# Antibody Fv mutations at a helical surface of TraR

A protein surface that mixes acidic, neutral polar and aliphatic side chains poses a double problem: a binder must cover the nonpolar groups while giving every carboxylate it buries a partner to replace lost water. The target here is such a surface on conjugal transfer protein TraR from Pseudoalteromonas, and the binder is an antibody Fv. All structures and binding effects described below come from computation rather than experiment.

Target sequence: MHHQKILNDEIAQVKLHILTMLSQSAYPAHQHLIKILNSTANNEWLDCAAQKLGPEYALLINRMTKLEAAVSQIEIGQYGYCCDCEEKISAKLLEQDPAIQRCTKCAS

Starting design: VH: QVQLQQSGAELVKPGASVKISCKASGVDLINKGINWVKQRPGKGLEWIGQIVIYNGMTNYNGKFKGKATLTADKSSSTAYMQLSSLSSEDSAVYFCARMPAKYSDDQRGYWGQGTSVTVSS VL: DIQMTQTTSSLSASLGDRVTISCRASQDIEGYLNWYQQKPDGTVKLLIYYASSLHSGVPSRFSGSGSGTDYSLTISNLEQEDIATYFCQQYGSRVWTFGGGTKLEIK

Structure prediction before any mutation:
């Protein structure tokens, strides 16, 4: 299972989705935000986007947050463990949502 | 060249604290786990914990909770380990290292040169 | 926590020999096992990752094998530079652990 590649691919897709929505906006401020985001370092991108983007982007920002947390969890051996009870999250749940943070029991 | 450059040797008194550094250079390690490992003379290696410099996310060996505190400064690509309430059992060489992680698409490892900490009255 | 056992703490061999160092996990680690070499000067490097994958720049006389709970490192055609202590380390669980090490000496 190549979880980090799956996570990184979805990160790229969500970034592209945000930038595409901005490019289709009629507001000149959104065209300026594209320039800002394109010049922002990868390790600051999400914080910058979350600070500057309006509520219509909230679902995409929330998804980015979970994806970046999951990548960090891989690097410190915490990926695939529930953040509340620390038990393994099932392989089926991880296949359905590779950025899942909680097992079925703790999610209810 | 990838380097994990650690701060120099420390001679400290019992009860004090010490903070040692690990600066990453030569490749972008800011989003990778930096591990800390203890080795007392003639002993094996003990894994203390790890940190991601990018966001400060940590994972500790429970044996070292309360003894070791891991922090990071992403602007300087530097990880830190503070050891508190030092006793003779804390006298050791401490390494920082990037070590392979499960599910990571980068399985390369790099070790710092080690930092000797001597706790002496 | 997963305990890692290297039952042989020291080993003597001759130049040119083939040696095998064993490592056992207290539970299945699914091949998530590294081998490290620590030279007498204290420097440490990764030899093998994921049980059998040779790390870049490591001589091919080093090889790793095993699965489940039982793993081994084999050094063929032993050379003077192979004087070192060898550690296994599991990363198949949330808390990472090392074996106690096997010190290799050359007669």
């Amino acid at each position: 299972m190549h979880h980090q590649k799956i996570l990184n691919d979805e990160i790229a897709q969500v970034k592209l989705h945000i930038l595409t929505m901005l490019s289709q906006s009629a507001y000149p401020a959104h065209q300026h935000l594209i320039k800002i985001l394109n010049s922002t370092a990868n390790n600051e991108w999400l914080d910058c986007a979350a600070q500057k983007l309006g509520p219509e982007y909230a679902l995409l920002i929330n998804r980015m947050t979970k994806l970046e947390a999951a990548v960090s969890q891989i690097e410190i051996g915490q990926y695939g463990y529930c953040c509340d009870c620390e038990e393994k999250i099932s392989a089926k749940l991880l296949e359905q949502d590779p950025a899942i943070q909680r097992c079925t029991k703790c999610a209810s | 060249q990838v380097q994990l450059q650690q701060s120099g040797a420390e001679l400290v008194k019992p009860g004090a604290s010490v903070k040692i550094s690990c600066k990453a250079s030569g490749v972008d390690l800011i989003n990778k786990g930096i591990n800390w490992v203890k080795q007392r003379p003639g002993k094996g290696l003990e894994w203390i914990g790890q940190i991601v410099i990018y966001n400060g996310m940590t994972n500790y060996n429970g044996k070292f909770k309360g003894k070791a505190t891991l922090t990071a400064d992403k602007s300087s690509s530097t990880a830190y380990m503070q050891l508190s309430s030092l006793s003779s059992e804390d006298s050791a060489v401490y390494f920082c290292a990037r070590m392979p992680a499960k599910y990571s698409d980068d399985q390369r490892g790099y070790w710092g040169q080690g930092t000797s900490v001597t706790v002496s009255s | 926590d997963i305990q890692m056992t290297q039952t042989t703490s020291s080993l003597s061999a001759s130049l040119g020999d083939r040696v095998t160092i064993s490592c056992r996990a207290s539970q299945d680690i699914e091949g998530y096992l590294n081998w490290y070499q620590q030279k007498p000067d204290g420097t440490v490097k990764l030899l093998i990752y994921y049980a059998s994958s040779l790390h870049s720049g490591v001589p091919s006389r080093f090889s790793g094998s095993g699965s489940g709970t039982d793993y081994s490192l084999t050094i063929s055609n032993l050379e003077q530079e192979d004087i070192a202590t060898y550690f296994c380390q599991q990363y198949g669980s949330r808390v990472w652990t090392f074996g106690g090490g096997t010190k290799l000496e050359i007669k």

Numbering is sequential along each chain, and binder residues are marked VH or VL. Initially, VH CDR-H2 lies along the target helix from Glu68 to Ile76, while CDR-H1 and CDR-H3 converge on target Glu75, which forms a salt bridge with VH Arg98. Each variant is made from, and compared with, the best design so far.

## VH Gly33→Leu/Tyr54→Phe

Predicted affinity decreases sharply with VH Gly33→Leu/Tyr54→Phe, and the starting design is kept. Originally, the VH Gly33 backbone in CDR-H1 hydrogen-bonds to target Glu75, while VH Tyr54 in CDR-H2 rests against target Asn43 and hydrogen-bonds to Glu68. The variant cannot be placed reliably. Leucine may crowd the backbone contact and phenylalanine lacks the hydroxyl, so either could be responsible.

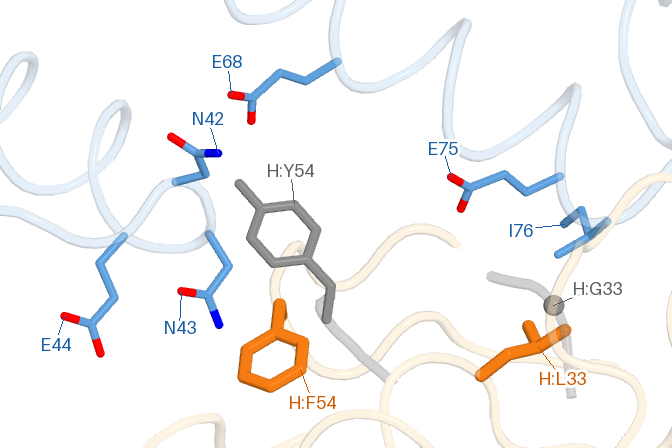
VH Gly33→Leu/Tyr54→Phe near target Asn43, Glu68 and Glu75, with old side chains in gray, new ones in orange and target residues in blue. Throughout, dashed lines are the polar contacts of just the one model drawn; the text follows the consensus of the predictions, so the two can differ.

## VH Ile51→Tyr/Val52→Tyr

VH Ile51→Tyr/Val52→Tyr is expected to be a much weaker binder and is discarded. Both original CDR-H2 residues graze target Ile76, and VH Val52 also approaches target Ser72 and Glu75. No dependable complex emerges, perhaps because two aromatic rings need more room than this stretch offers.

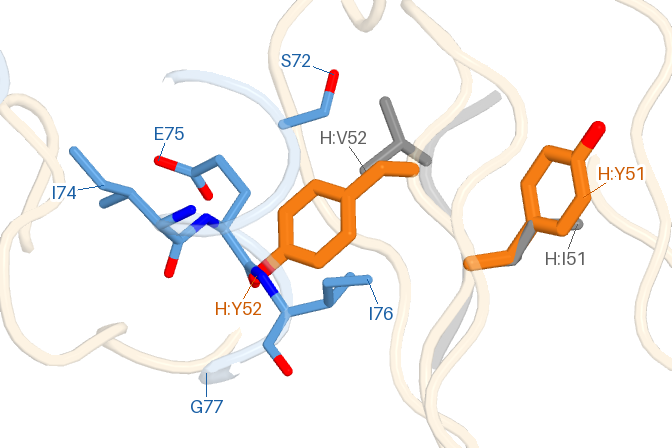
VH Ile51→Tyr/Val52→Tyr laid onto the earlier design's pose, beside target Ser72, Glu75 and Ile76.

## VH Ile30→Ser/Ala101→Gly

With VH Ile30→Ser/Ala101→Gly, predicted affinity decreases, so neither mutation is retained. VH Ile30 in CDR-H1 lightly contacts target Asn43, and VH Ala101 in CDR-H3 sits against target Glu75. The variant's binding mode is uncertain, but both mutations remove nonpolar surface, and glycine may also loosen the loop.

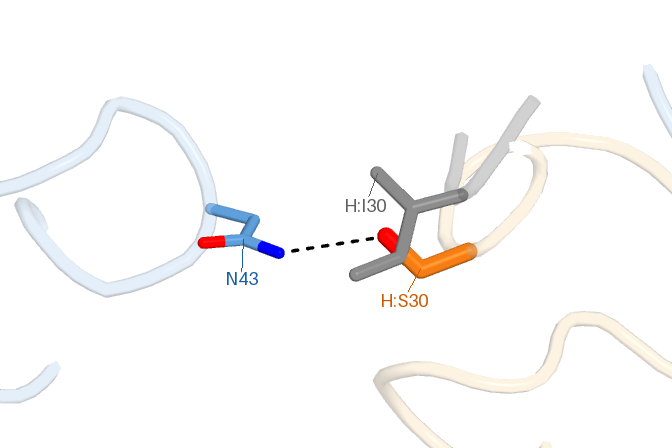
VH Ile30→Ser next to target Asn43.

## VH Asn55→Leu/VL Ser93→Pro

VH Asn55→Leu/VL Ser93→Pro leaves predicted affinity essentially unchanged and is not adopted. In CDR-H2, VH Leu55 gives up a hydrogen bond to target Ser72 for faint contact with Glu68, Ala69 and Ser72, while VH Tyr54 settles against target Glu68. VL Pro93 in CDR-L3, like the serine, only skims target Tyr81. The lost bond appears dispensable or compensated.

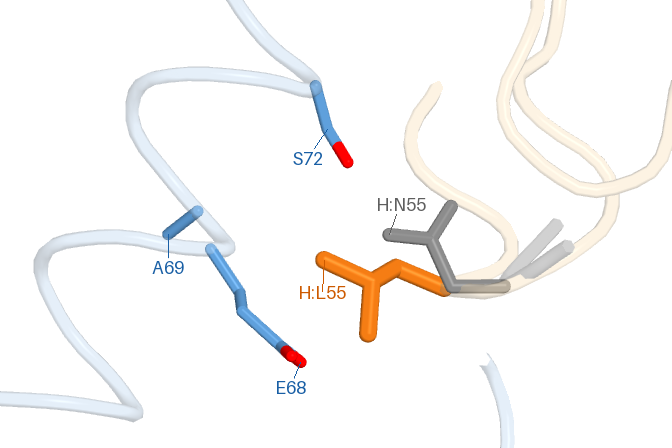
VH Asn55→Leu beside target Glu68, Ala69 and Ser72.

## VH Asn59→Asp/Tyr103→Gly

Predicted affinity increases with VH Asn59→Asp/Tyr103→Gly, which becomes the best design so far. In CDR-H2, VH Asn59 hydrogen-bonds to the target Ile76 backbone, whereas aspartate bonds to target Gln78. In CDR-H3, glycine surrenders the tyrosine's contacts with target His3 and Tyr79 and only brushes Gln4 and Ile74.

Nearby, VH Gln50 takes over the Ile76 backbone bond, VH Lys32 forms a salt bridge with target Glu75, and VH Tyr54 leans on target Glu68. Hydrogen bonds from VH Gly33 to target Glu75 and from VH Ser104 to target Gln4 disappear. Removing the ring may let the loops reseat, although this pair does not separate the two contributions.

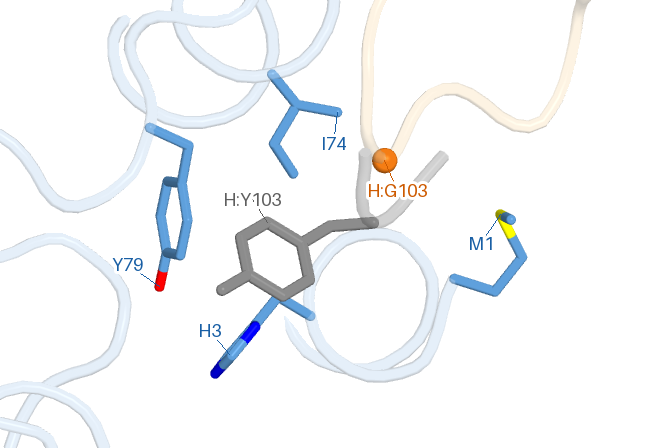
VH Tyr103→Gly with target His3, Ile74 and Tyr79.

## VH Gln50→Tyr/Gly103→Arg

A much weaker binder is expected from VH Gln50→Tyr/Gly103→Arg, which is set aside. The variant has no well-defined placement. Tyrosine may be unable to reproduce the hydrogen bond from VH Gln50 to the target Ile76 backbone, and arginine adds bulk near target Gln4 and Ile74.

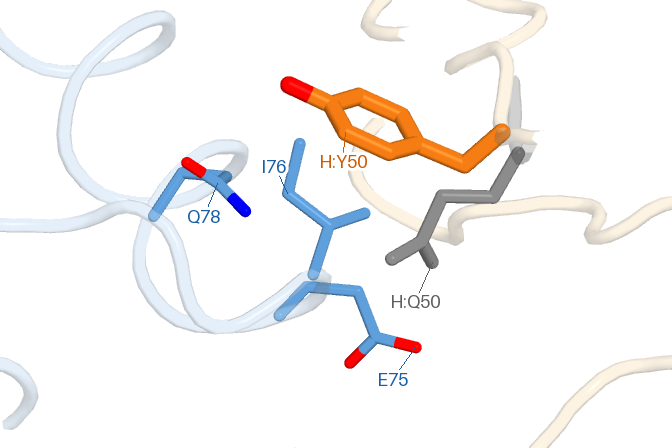
VH Gln50→Tyr near target Glu75, Ile76 and Gln78.

## VH Thr58→Gln/Lys102→Asp

VH Thr58→Gln/Lys102→Asp causes a large decrease in predicted affinity and is dropped. VH Thr58 in CDR-H2 has only marginal contact with target Gln78, as does VH Lys102 in CDR-H3 with target Ile74 and Gly77. These slight contacts do not explain why the variant lacks a reliable pose.

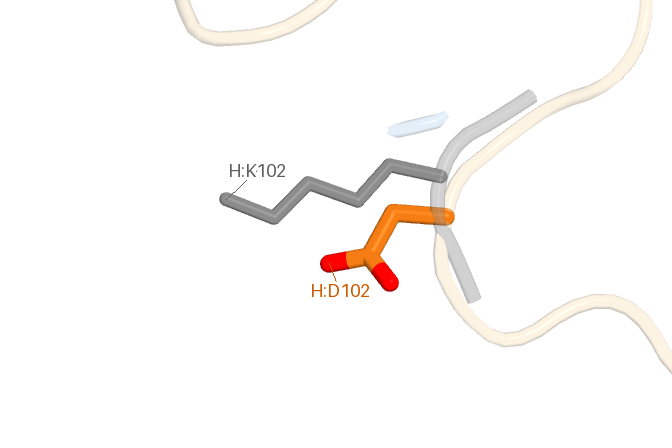
VH Lys102→Asp, with no target residue close enough to be drawn.

## VH Gly103→Ser/Ser104→Val

For VH Gly103→Ser/Ser104→Val, predicted affinity decreases steeply, and the pair is not kept. VH Ser103 grazes target Gln4 and Ile74 just as glycine does. VH Val104 trades a hydrogen bond to target Glu75 for packing against Ile74 and Glu75, and VH Asp105 loses its packing against target Gln4. The cost could lie in these exchanges or in a loop shape that needs glycine.

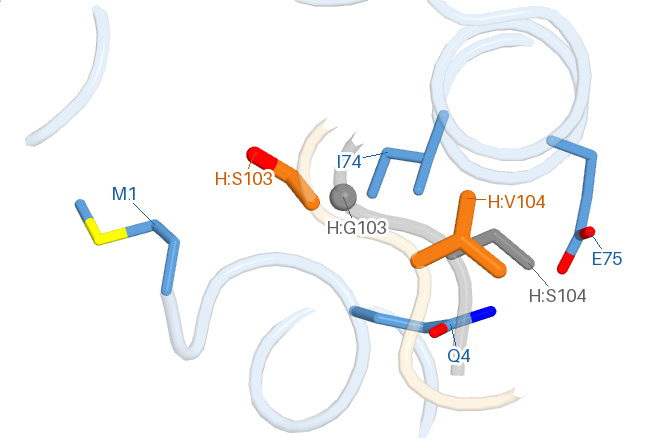
VH Gly103→Ser/Ser104→Val beside target Gln4, Ile74 and Glu75.

## VH Gly103→Tyr

The reversion VH Gly103→Tyr is expected to be a far weaker binder, so glycine stays. Its light contact with target Gln4 and Ile74 gives way to an unresolved binding mode. This single mutation shows that the predictions favor glycine over tyrosine when VH Asp59 is present. The starting design accommodates the same ring, so the effect probably depends on context.

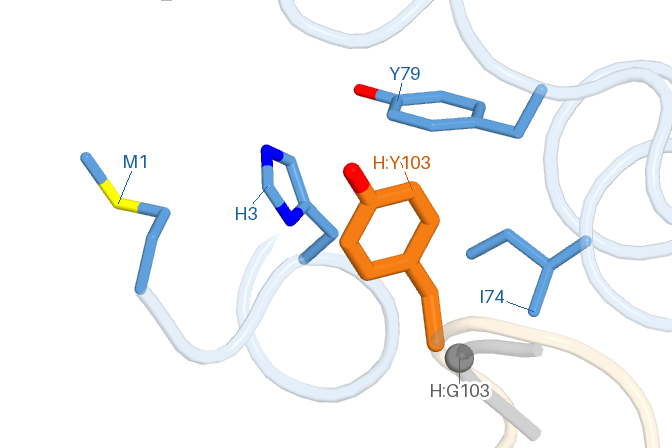
VH Gly103→Tyr near target His3, Ile74 and Tyr79.

## VH Tyr54→Phe/Lys102→Thr

Predicted affinity decreases greatly with VH Tyr54→Phe/Lys102→Thr, and the best design so far stands. No trustworthy pose is obtained. Phenylalanine cannot make the hydrogen bond from VH Tyr54 to target Glu68, while threonine replaces a lysine with little direct contact. The hydroxyl is again a suspect, but both mutated positions also feature in earlier unfavorable pairs.

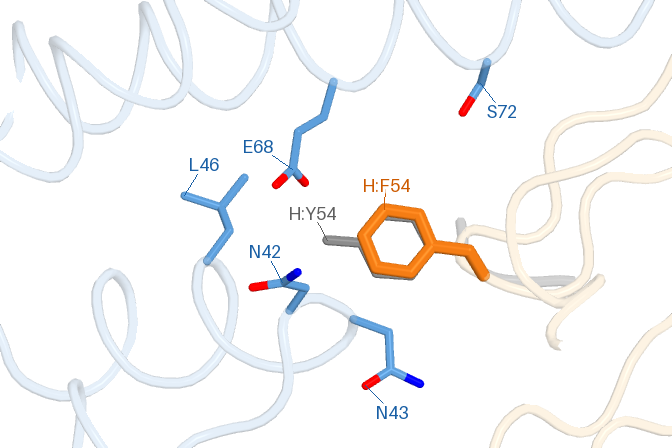
VH Tyr54→Phe among target Asn43, Glu68 and Ser72.

## VH Lys32→Gly/Val52→Leu

VH Lys32→Gly/Val52→Leu is expected to bind about as well as the best design so far and does not replace it. Glycine forfeits the CDR-H1 salt bridge to target Glu75, while leucine fits more closely against target Ser72 and Ile76. VH Tyr54 leaves target Glu68 to hydrogen-bond with Ser72 and Glu75, VH Met57 loses target Ala69, and VH Lys102 nears the like-charged target Lys88. Gains and losses plausibly cancel.

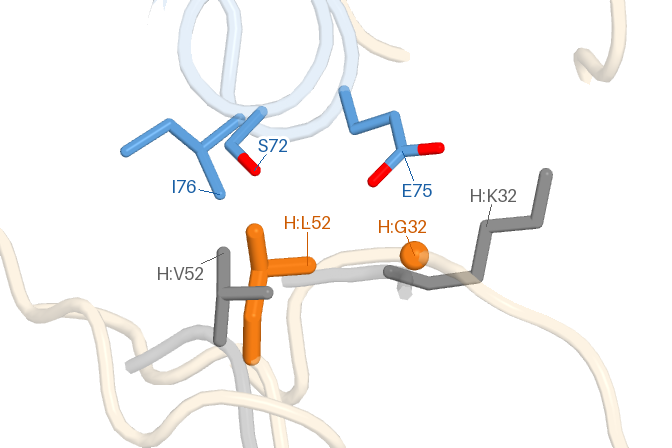
VH Lys32→Gly/Val52→Leu with target Ser72, Glu75 and Ile76.

## VH Asn31→Arg/Ser104→Val

VH Asn31→Arg/Ser104→Val is expected to be a much stronger binder, and both mutations are carried forward. Where VH Asn31 in CDR-H1 merely brushes target Glu75, arginine forms a salt bridge with target Glu68 and hydrogen-bonds to Asn43 and the Asn42 backbone. Its long, cationic side chain is well suited to linking these helix and loop sites.

VH Val104 again exchanges a hydrogen bond for packing against target Ile74 and Glu75, and VH Asp105 again loses packing against target Gln4. VH Asp28 and framework VH Lys74 engage target Asn43, and VH Val52 closes on target Ser72. Valine is thus compatible with a favorable design, though its own contribution is unknown.

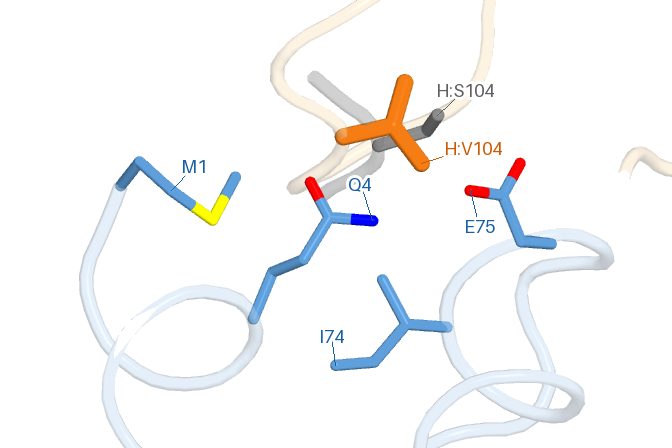
VH Ser104→Val beside target Gln4, Ile74 and Glu75.

## VH Gly33→His/Lys102→Arg

With VH Gly33→His/Lys102→Arg, predicted affinity decreases markedly, and neither is retained. VH Gly33 lies just within reach of target Glu75 and Ile76, and VH Lys102 skims target Ile74. The variant cannot be positioned with confidence. Histidine, like leucine earlier, may overfill the space at VH position 33, but the arginine cannot be excluded as a cause.

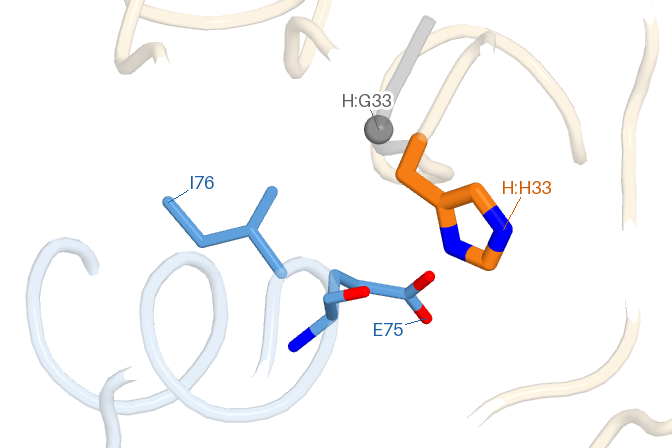
VH Gly33→His near target Glu75 and Ile76.

## VH Asp28→Asn/Met57→Ser

A far weaker binder is predicted for VH Asp28→Asn/Met57→Ser, which is discarded. In CDR-H1, asparagine does not maintain the aspartate's hydrogen bond to target Asn43. In CDR-H2, VH Met57 spans target Ala69, Ser72, Gln73 and Ile76, whereas serine loses Ala69 and scarcely reaches the rest. Uncovering this helix face is a likely cost, alongside the lost bond.

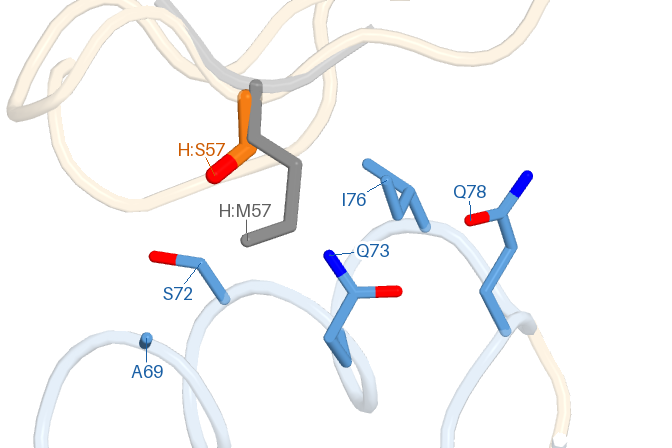
VH Met57→Ser facing target Ala69, Ser72, Gln73 and Ile76.

## VH Ala101→Pro

Predicted affinity increases with VH Ala101→Pro, giving a new best design so far. In this background the CDR-H3 alanine only grazes target Ile74 and Glu75. Proline presses against Glu75, and VH Val104 gains contact with target Gln4. The added nonpolar surface probably improves the fit, possibly helped by a stiffer loop.

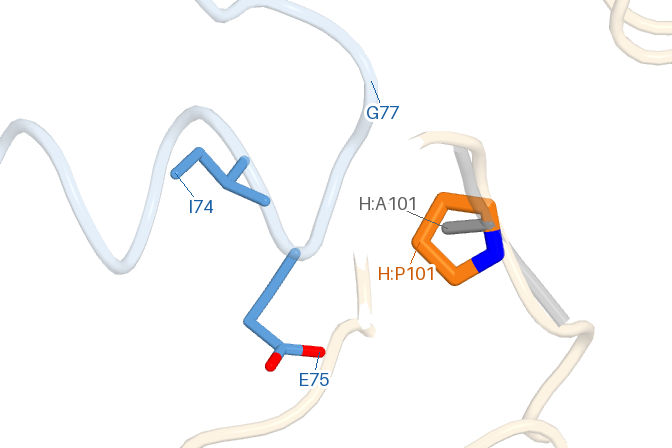
VH Ala101→Pro with target Ile74, Glu75 and Gly77.

## VH Arg31→Gln

VH Arg31→Gln is expected to be a weaker binder, so arginine is kept. Glutamine loses the salt bridge to target Glu68 and the hydrogen bonds to Asn42 and Asn43, leaving slight contact with Glu75. VH Val52 also slips from target Ser72. This single mutation supports a contribution from arginine itself, presumably through its charge and reach.

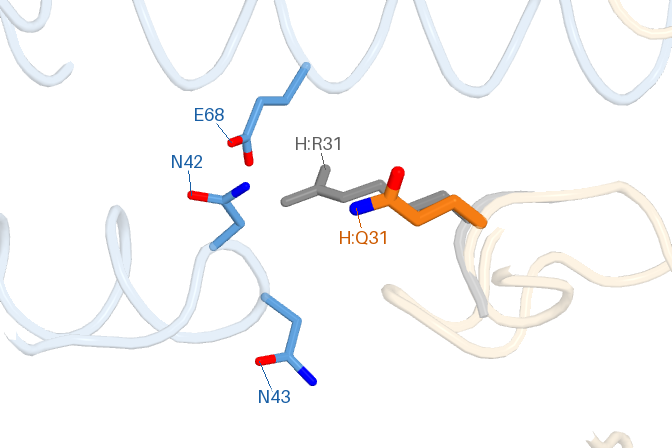
VH Arg31→Gln near target Asn42, Asn43 and Glu68.

## VH Pro101→Val

Predicted affinity holds roughly steady with VH Pro101→Val, and proline remains. Both residues nestle against target Glu75. Their similarity suggests that compact nonpolar bulk matters more here than proline's backbone constraint.

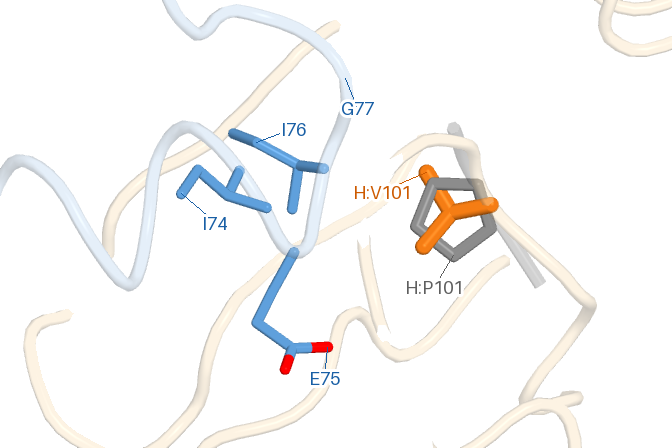
VH Pro101→Val beside target Ile74, Glu75 and Ile76.

## The resulting design

The best design overall carries VH Asn31→Arg/Asn59→Asp/Ala101→Pro/Tyr103→Gly/Ser104→Val, with VL unchanged. It is expected to be a much stronger binder than the starting design, and its interface is modelled with confidence.

Final sequence: VH: QVQLQQSGAELVKPGASVKISCKASGVDLIRKGINWVKQRPGKGLEWIGQIVIYNGMTDYNGKFKGKATLTADKSSSTAYMQLSSLSSEDSAVYFCARMPPKGVDDQRGYWGQGTSVTVSS VL: DIQMTQTTSSLSASLGDRVTISCRASQDIEGYLNWYQQKPDGTVKLLIYYASSLHSGVPSRFSGSGSGTDYSLTISNLEQEDIATYFCQQYGSRVWTFGGGTKLEIK

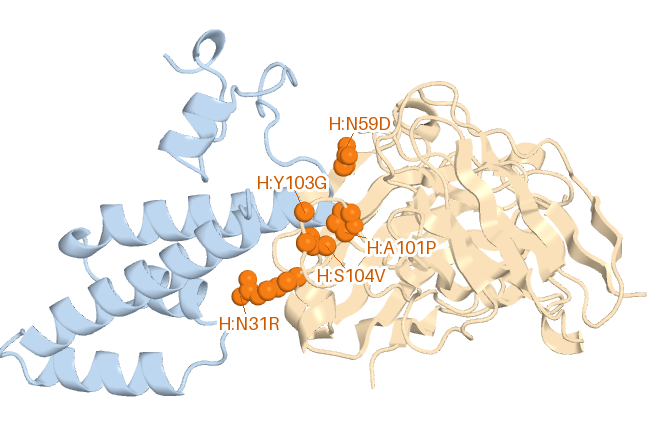
The whole final complex, with the target in pale blue, the binder in pale orange and side chains that differ from the start as orange spheres.

## What the predictions favor at this site

The predictions favor cationic partners for the target's carboxylates. VH Arg31 links target Glu68 to the Asn42–Asn43 loop and is directly supported by a single mutation. In the final model, VH Arg98 also pairs with target Glu75, and framework VH Lys74 with target Glu44 and Asp47.

The helix appears to suit nonpolar cover: proline or valine at VH 101 against target Glu75, VH Val104 across target Gln4, Ile74 and Glu75, and the long VH Met57 from target Ala69 to Ile76. Polar groups surround this cover, with VH Tyr54 hydrogen-bonding to target Glu68, VH Gln50 to the target Ile76 backbone and VH Asp59 to target Gln78.

The predictions favor keeping glycine at VH 103 and disfavor a shorter, neutral residue at VH 31. On evidence from paired mutations only, they also argue against bulk at VH 33, aromatic rings at VH 50–52, removing the VH Tyr54 hydroxyl, shortening VH Met57 and replacing VH Lys102.